The target is PTS sugar transporter subunit IIA from Erysipelotrichaceae.

Target sequence: MNVGMILISHGEFAKAALGSAEMIAGPQEQIIALALTEDKSLETLESEIVEAYQTLMKENDQVLALCDIYGGTPFNALLKTMLKGTPILAYTGLSLPLLIDLIFSRNTMNSMDELKKHILETQNMVLKEIELPSFDDEDEED

Starting nanobody, numbered sequentially along the chain: QVQLQESGGGLVQAGGSLRLSCAASGNISGSFGMGWYRQAPGKEREFVAAILIFGSTNYADSVKGRFTISRDNAKNTVYLQMNSLKPEDTAVYYCASGSREYWGQGTQVTVSS

The structures and changes in binding described here are all computed, not measured.

Round 1. Is binding predicted to be lost with p.Ser99Ile, relative to the parent (the best design so far, here the starting one)?

Result: Yes, predicted binding declines, and the parent stays. The binder's Ser99, in CDR3, rests against target Ala25, whereas the isoleucine variant cannot be placed with confidence. A bulkier, branched side chain may fit poorly at this spot.

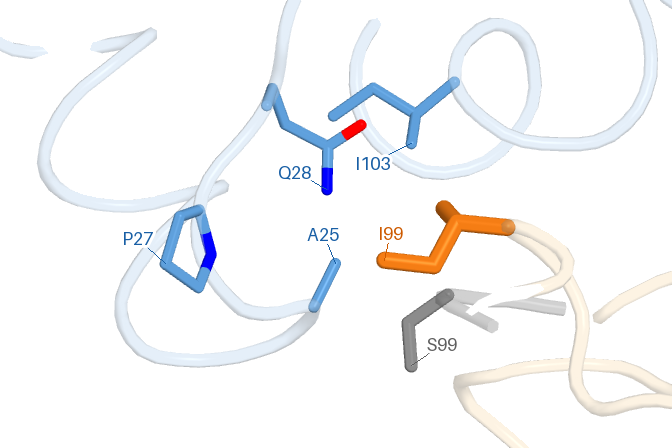
Close-up of p.Ser99Ile with target Ala25, Pro27 and Gln28, showing the old side chain in gray, the new one in orange and target residues in blue. Each close-up shows one of several predicted models, with close polar atoms joined by dashes; the text counts only contacts that most of the models share.

Round 2. True or false: relative to the parent, p.Ile53Phe/p.Arg100Gly would favor modelled binding.

Result: True, and this variant becomes the parent. In CDR2, Ile53 touches target Ile100 and Asp101, while Phe53 keeps only Ile100, a suitably nonpolar partner for a ring. In CDR3, Arg100 only grazes target Asn107, and glycine makes no lasting contact. The binder's Asn58 also gains a hydrogen bond to the backbone of target Thr108 and leaves Met109. The two replacements arrive together, so neither can take the credit.

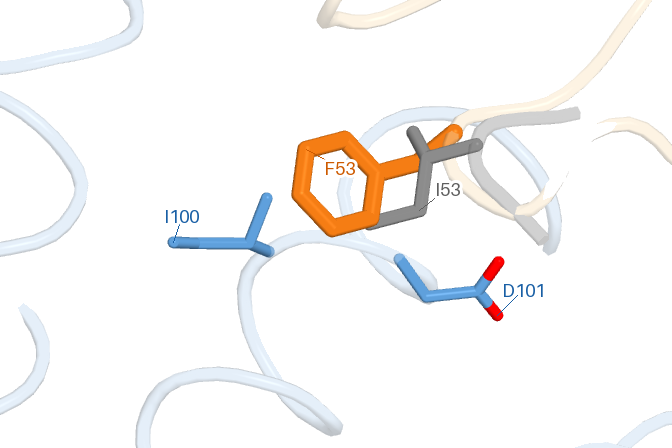
Close-up of p.Ile53Phe with target Ile100 and Asp101.

Round 3. Classify the p.Phe54Leu variant as predicted to be affinity-enhancing, affinity-reducing or neutral.

Result: Strongly affinity-reducing in the prediction, so the parent stays. Phe54 in CDR2 lies against target Asp101, Thr122 and Met125, and leucine leaves no reliable bound structure. Since leucine is also hydrophobic, the site probably needs the ring's size and flat shape.

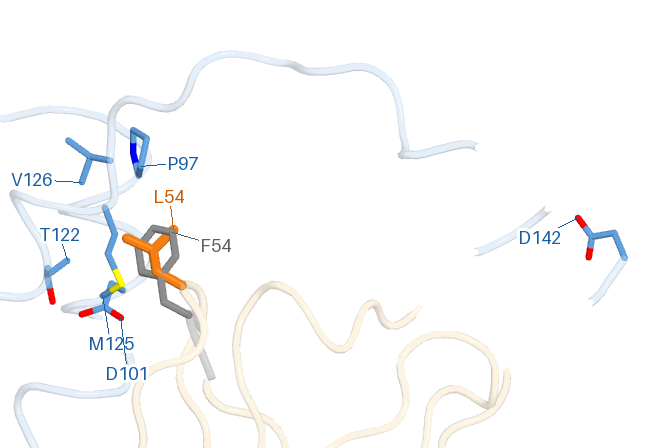
Close-up of p.Phe54Leu with target Pro97, Asp101, Thr122, Met125 and Val126.

Round 4. Is binding predicted to be lost with p.Phe32Tyr/p.Asn58Arg?

Result: Yes, predicted binding declines, and the pair is dropped. In the parent, Phe32 in CDR1 sits on target Ala25 and Ile100, and Asn58 in CDR2 hydrogen-bonds to target Thr108. The variant's position is uncertain. Tyrosine may bring a hydroxyl into a nonpolar patch, or arginine may be too long to reproduce asparagine's bonds.

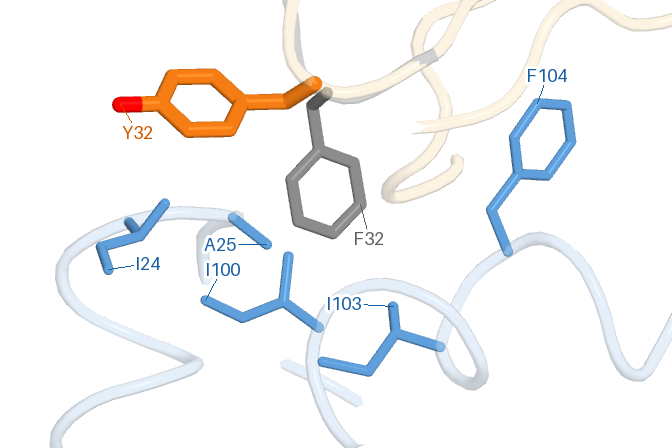
Close-up of p.Phe32Tyr with target Ile24, Ala25, Ile100, Ile103 and Phe104.

Round 5. True or false: relative to the parent, p.Phe32Leu/p.Met34Val would favor modelled binding.

Result: True, and both CDR1 replacements are carried forward. Leu32 keeps phenylalanine's contact with target Ala25 and trades Ile100 for Ile103. Binder position 34 only brushes target Phe104, whether it holds methionine or valine. Leucine may nestle better in this aliphatic patch, or valine may help the loop settle; the round cannot separate the two.

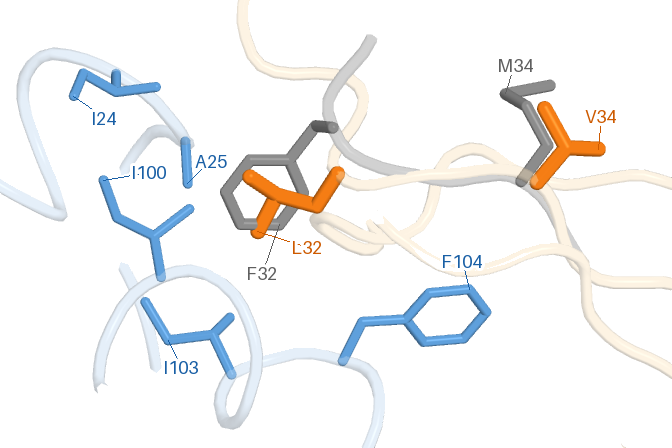
Close-up of p.Phe32Leu/p.Met34Val with target Ala25, Ile100, Ile103 and Phe104.

Round 6. Classify the predicted effect of p.Phe53Met as affinity-enhancing, affinity-reducing or neutral.

Result: Affinity-reducing, by a wide predicted margin, and Phe53 is retained. Methionine keeps the contact with target Ile100 and adds Asp101, and the binder's Asn58 regains target Met109. However, Leu32 loses target Ile103, Asn58 loses its bond to the Thr108 backbone, and Ser99 loses a backbone hydrogen bond to target Gln28. All three binder loops are affected, which suggests that the rigid ring helps seat the whole nanobody.

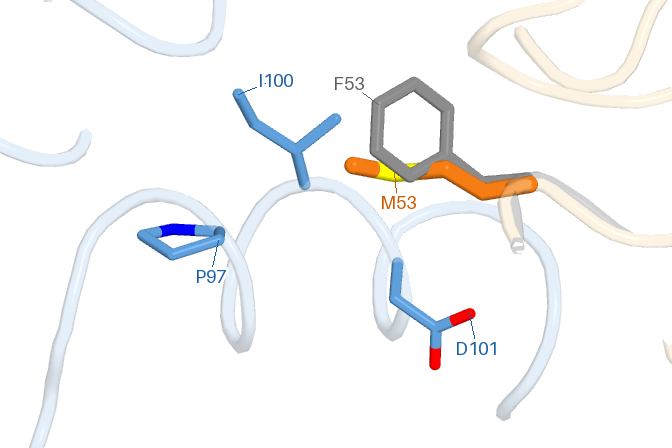
Close-up of p.Phe53Met with target Pro97, Ile100 and Asp101.

Round 7. Is binding predicted to be lost with p.Leu52Phe/p.Phe54Ile?

Result: Yes, predicted binding falls sharply, and the parent stays. In CDR2, Leu52 meets target Phe104 and Ser105, while Phe54 now spans target Pro97, Asp101, Thr122, Met125 and Val126. No convincing complex emerges for the variant. Given round 3, losing the ring at 54 could explain this by itself, so little can be concluded about phenylalanine at 52.

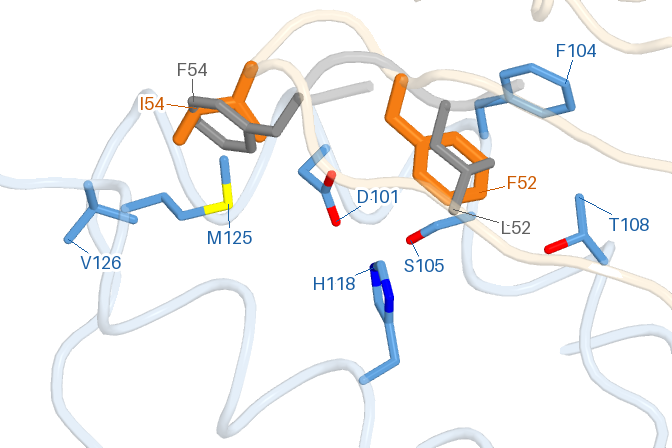
Close-up of p.Leu52Phe/p.Phe54Ile with target Asp101, Phe104, Ser105, Met125 and Val126.

Round 8. True or false: relative to the parent, p.Leu32Gln/p.Gly98Gln would favor modelled binding.

Result: False; it would strongly disfavor modelled binding, and neither is kept. Leu32 rests on target Ala25 and Ile103, and Gly98 in CDR3 only skims target Phe104. The variant has no dependable placement. A polar amide may suit the greasy patch at 32 poorly, and there may be no room for a side chain at 98.

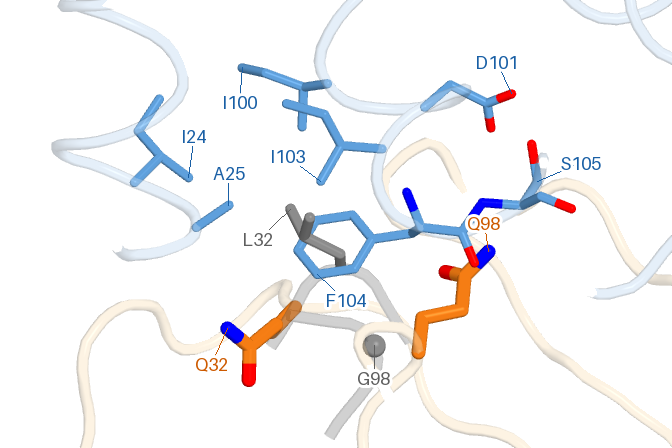
Close-up of p.Leu32Gln/p.Gly98Gln with target Ile24, Ala25, Ile103 and Phe104.

Round 9. Classify the p.Leu32Arg/p.Leu52Arg variant as predicted to be affinity-enhancing, affinity-reducing or neutral.

Result: Markedly affinity-reducing in the prediction, leaving the parent unchanged. The two leucines cover target Ala25 and Ile103, and Phe104 and Ser105, respectively. With arginines, the binding arrangement becomes uncertain. Burying charge against these largely nonpolar surfaces is probably costly, though either replacement could be responsible.

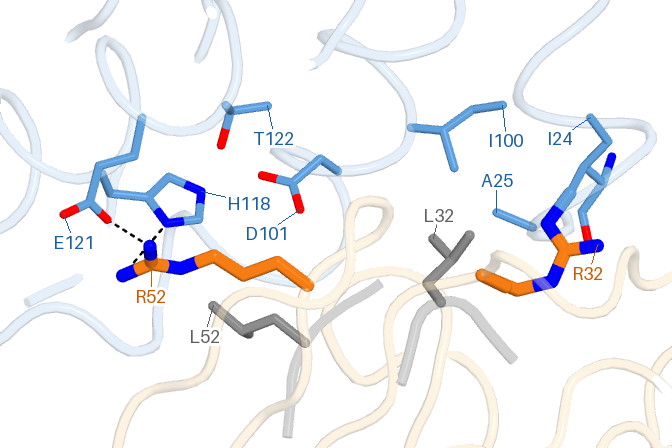
Close-up of p.Leu32Arg/p.Leu52Arg with target Ala25, Ile100, Asp101, His118 and Glu121.

Round 10. Is binding predicted to be lost with p.Gly33Val/p.Val34Leu?

Result: Yes, predicted binding declines steeply, and both are discarded. Gly33 and Val34 in CDR1 have only marginal contact with target Phe104, and the variant is not reliably placed. Lost contacts explain little here. Valine at 33 may crowd Phe104 or distort the loop, with leucine's part unresolved.

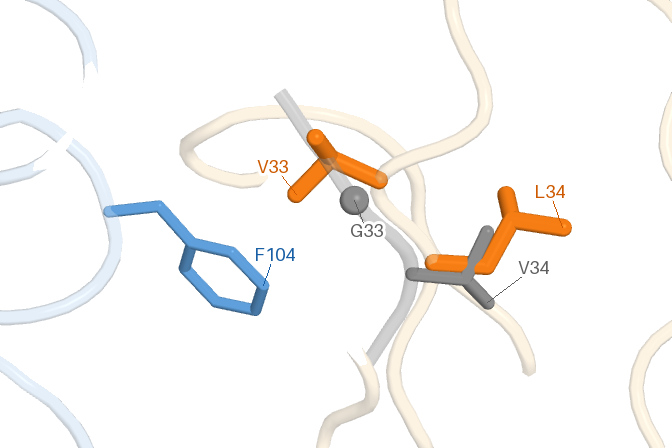
Close-up of p.Gly33Val/p.Val34Leu with target Phe104, the variant laid onto the parent's pose.

Round 11. True or false: relative to the parent, p.Phe53Met/p.Phe54Met would favor modelled binding.

Result: False; modelled binding is far weaker, so both rings stay. The replacements remove Phe53 from target Ile100 and Phe54 from its broad site around target Met125, and no trustworthy complex results. Methionine at 53 already does badly alone, so the added effect at 54 is unknown. Flexible chains seem to be poor substitutes for this aromatic pair.

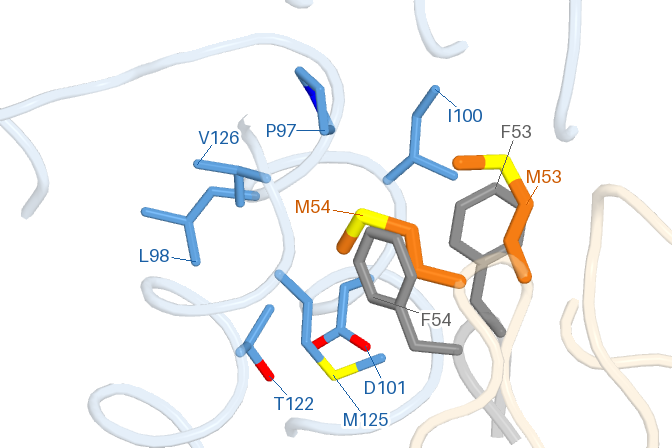
Close-up of p.Phe53Met/p.Phe54Met with target Pro97, Ile100, Asp101, Met125 and Val126.

Round 12. Classify the predicted effect of p.Val34Thr/p.Ser56Asp as affinity-enhancing, affinity-reducing or neutral.

Result: Strongly affinity-reducing as modelled, and the parent stands. Val34 is at the fringe of target Phe104, and Ser56 in CDR2 at the fringe of target His118. The variant's placement is unclear, and such faint contacts do not explain the drop. Threonine might unsettle the binder's own packing, or aspartate might be unwelcome on an acidic target.

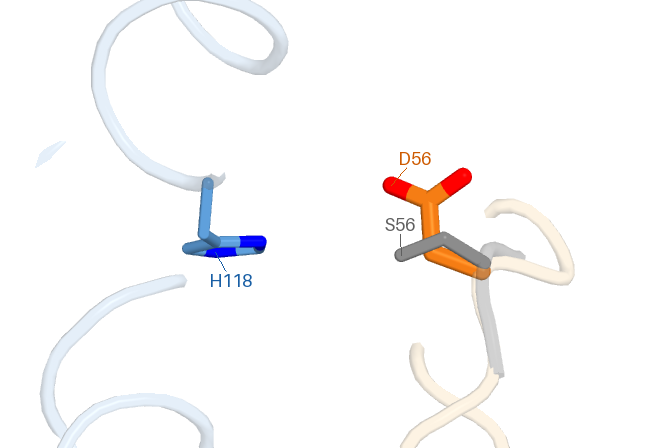
Close-up of p.Ser56Asp with target His118, the variant laid onto the parent's pose.

Round 13. Is binding predicted to be lost with p.Phe53Pro/p.Ser99His?

Result: Yes, predicted binding drops substantially, and the pair is not adopted. Phe53 contacts target Ile100, while Ser99 touches target Ala25 and makes a backbone hydrogen bond to Gln28. The variant yields no credible arrangement. Proline removes the aromatic ring and restricts the CDR2 backbone, and histidine, like isoleucine earlier, may be too large at 99.

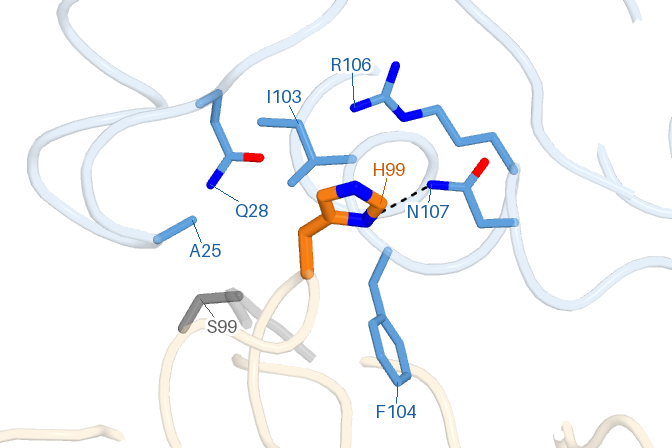
Close-up of p.Ser99His with target Ala25, Gln28, Ile103 and Phe104.

Round 14. True or false: relative to the parent, p.Gly33Ala/p.Asn58Gly would favor modelled binding.

Result: False; it would heavily disfavor modelled binding, so the parent stays. Gly33 lies just at the edge of target Phe104, and Asn58 both leans on and hydrogen-bonds to target Thr108. The variant cannot be positioned reliably. Glycine at 58 has no side chain to make those bonds, and even a methyl at 33 may be too much, but neither is tested alone.

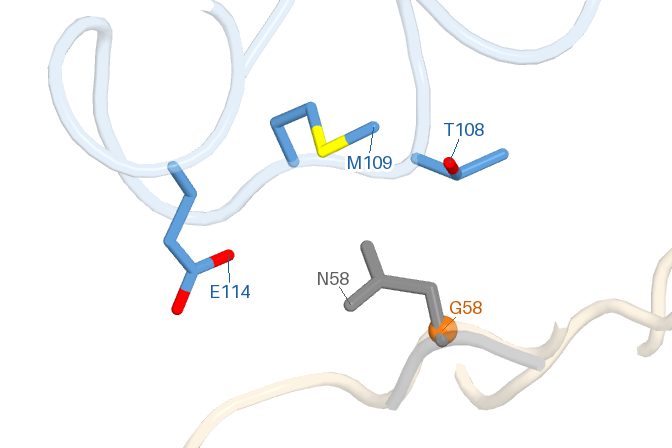
Close-up of p.Asn58Gly with target Thr108, Met109 and Glu114, the variant laid onto the parent's pose.

Round 15. Classify the p.Ala50Leu variant as predicted to be affinity-enhancing, affinity-reducing or neutral.

Result: Severely affinity-reducing in the prediction, and alanine is kept. Ala50, at the start of CDR2, fits against target Phe104 and Thr108. With leucine, no well-defined complex is found. The space probably holds a methyl group and little more, so added bulk could push the surfaces apart.

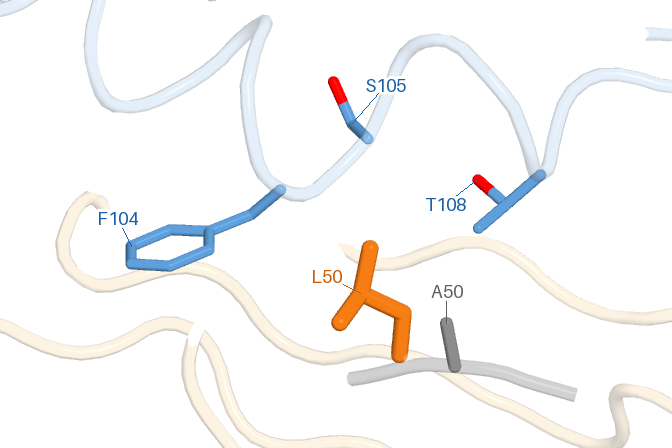
Close-up of p.Ala50Leu with target Phe104, Ser105 and Thr108.

Round 16. Is binding predicted to be lost with p.Leu52Tyr?

Result: No, predicted binding is gained, and the variant becomes the parent. Tyr52 keeps leucine's contacts with target Phe104 and Ser105, extends to Thr108, Met109 and His118, and hydrogen-bonds to Thr108. The binder's Ala50 and Asn58 give up their packing on Thr108. Asn58 also exchanges one hydrogen bond to Thr108 for one to target Glu114, keeping its bond to the Thr108 backbone. A ring with a polar tip appears well matched to this partly nonpolar, partly polar site.

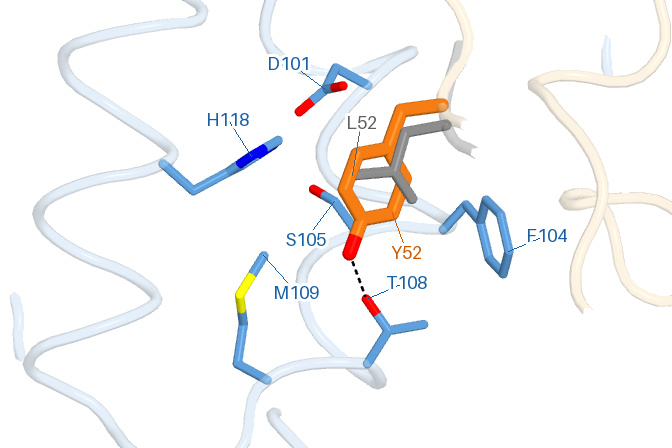
Close-up of p.Leu52Tyr with target Phe104, Ser105, Thr108, Met109 and His118.

The best design overall is the round 16 variant, carrying p.Phe32Leu/p.Met34Val/p.Leu52Tyr/p.Ile53Phe/p.Arg100Gly. It is predicted to bind far better than the starting nanobody, with moderate confidence in the modelled interface.

Final sequence: QVQLQESGGGLVQAGGSLRLSCAASGNISGSLGVGWYRQAPGKEREFVAAIYFFGSTNYADSVKGRFTISRDNAKNTVYLQMNSLKPEDTAVYYCASGSGEYWGQGTQVTVSS

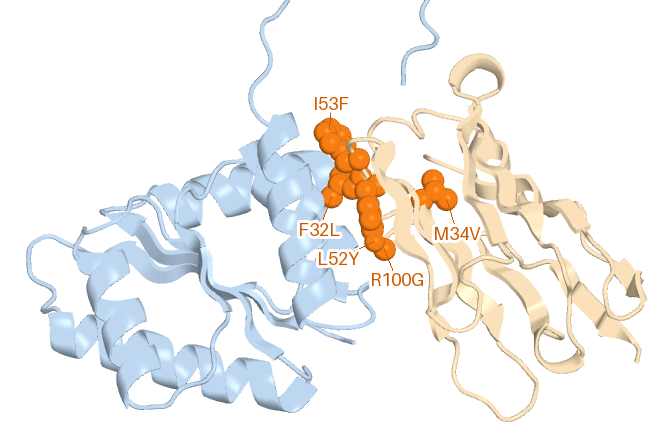
The whole final complex, with the target in pale blue, the binder in pale orange and side chains that differ from the start as orange spheres.

What does this target want from a binder? The predictions favor aromatic side chains in CDR2: Phe54 over target Pro97, Asp101, Thr122, Met125 and Val126, Phe53 on target Ile100, and Tyr52 reaching from target Phe104 to Thr108 and His118. Single replacements support each of these choices. In CDR1 they favor nonpolar Leu32 against target Ala25, Ile100 and Ile103, though its benefit is seen only together with Val34.

Polar contacts complete the modelled interface. The binder's Asn58 bonds to target Thr108 and Glu114, and its Ser99 makes a backbone bond to target Gln28. Binder Tyr59 and Asp61 bond to target Asn110, Lys64 forms a salt bridge with target Glu114, and Phe47 packs against target Thr108. These last four binder positions are never varied, so their importance is untested, as is the cost of Asp61 lying near the like-charged Glu114.

The predictions argue against nonaromatic replacements at binder positions 53 and 54, and against added bulk at Ala50 or Ser99. Less certainly, because the evidence comes from paired replacements, they also disfavor polar or charged residues at 32, arginine at 52, losing Asn58, and adding side chains at Gly33 or Gly98.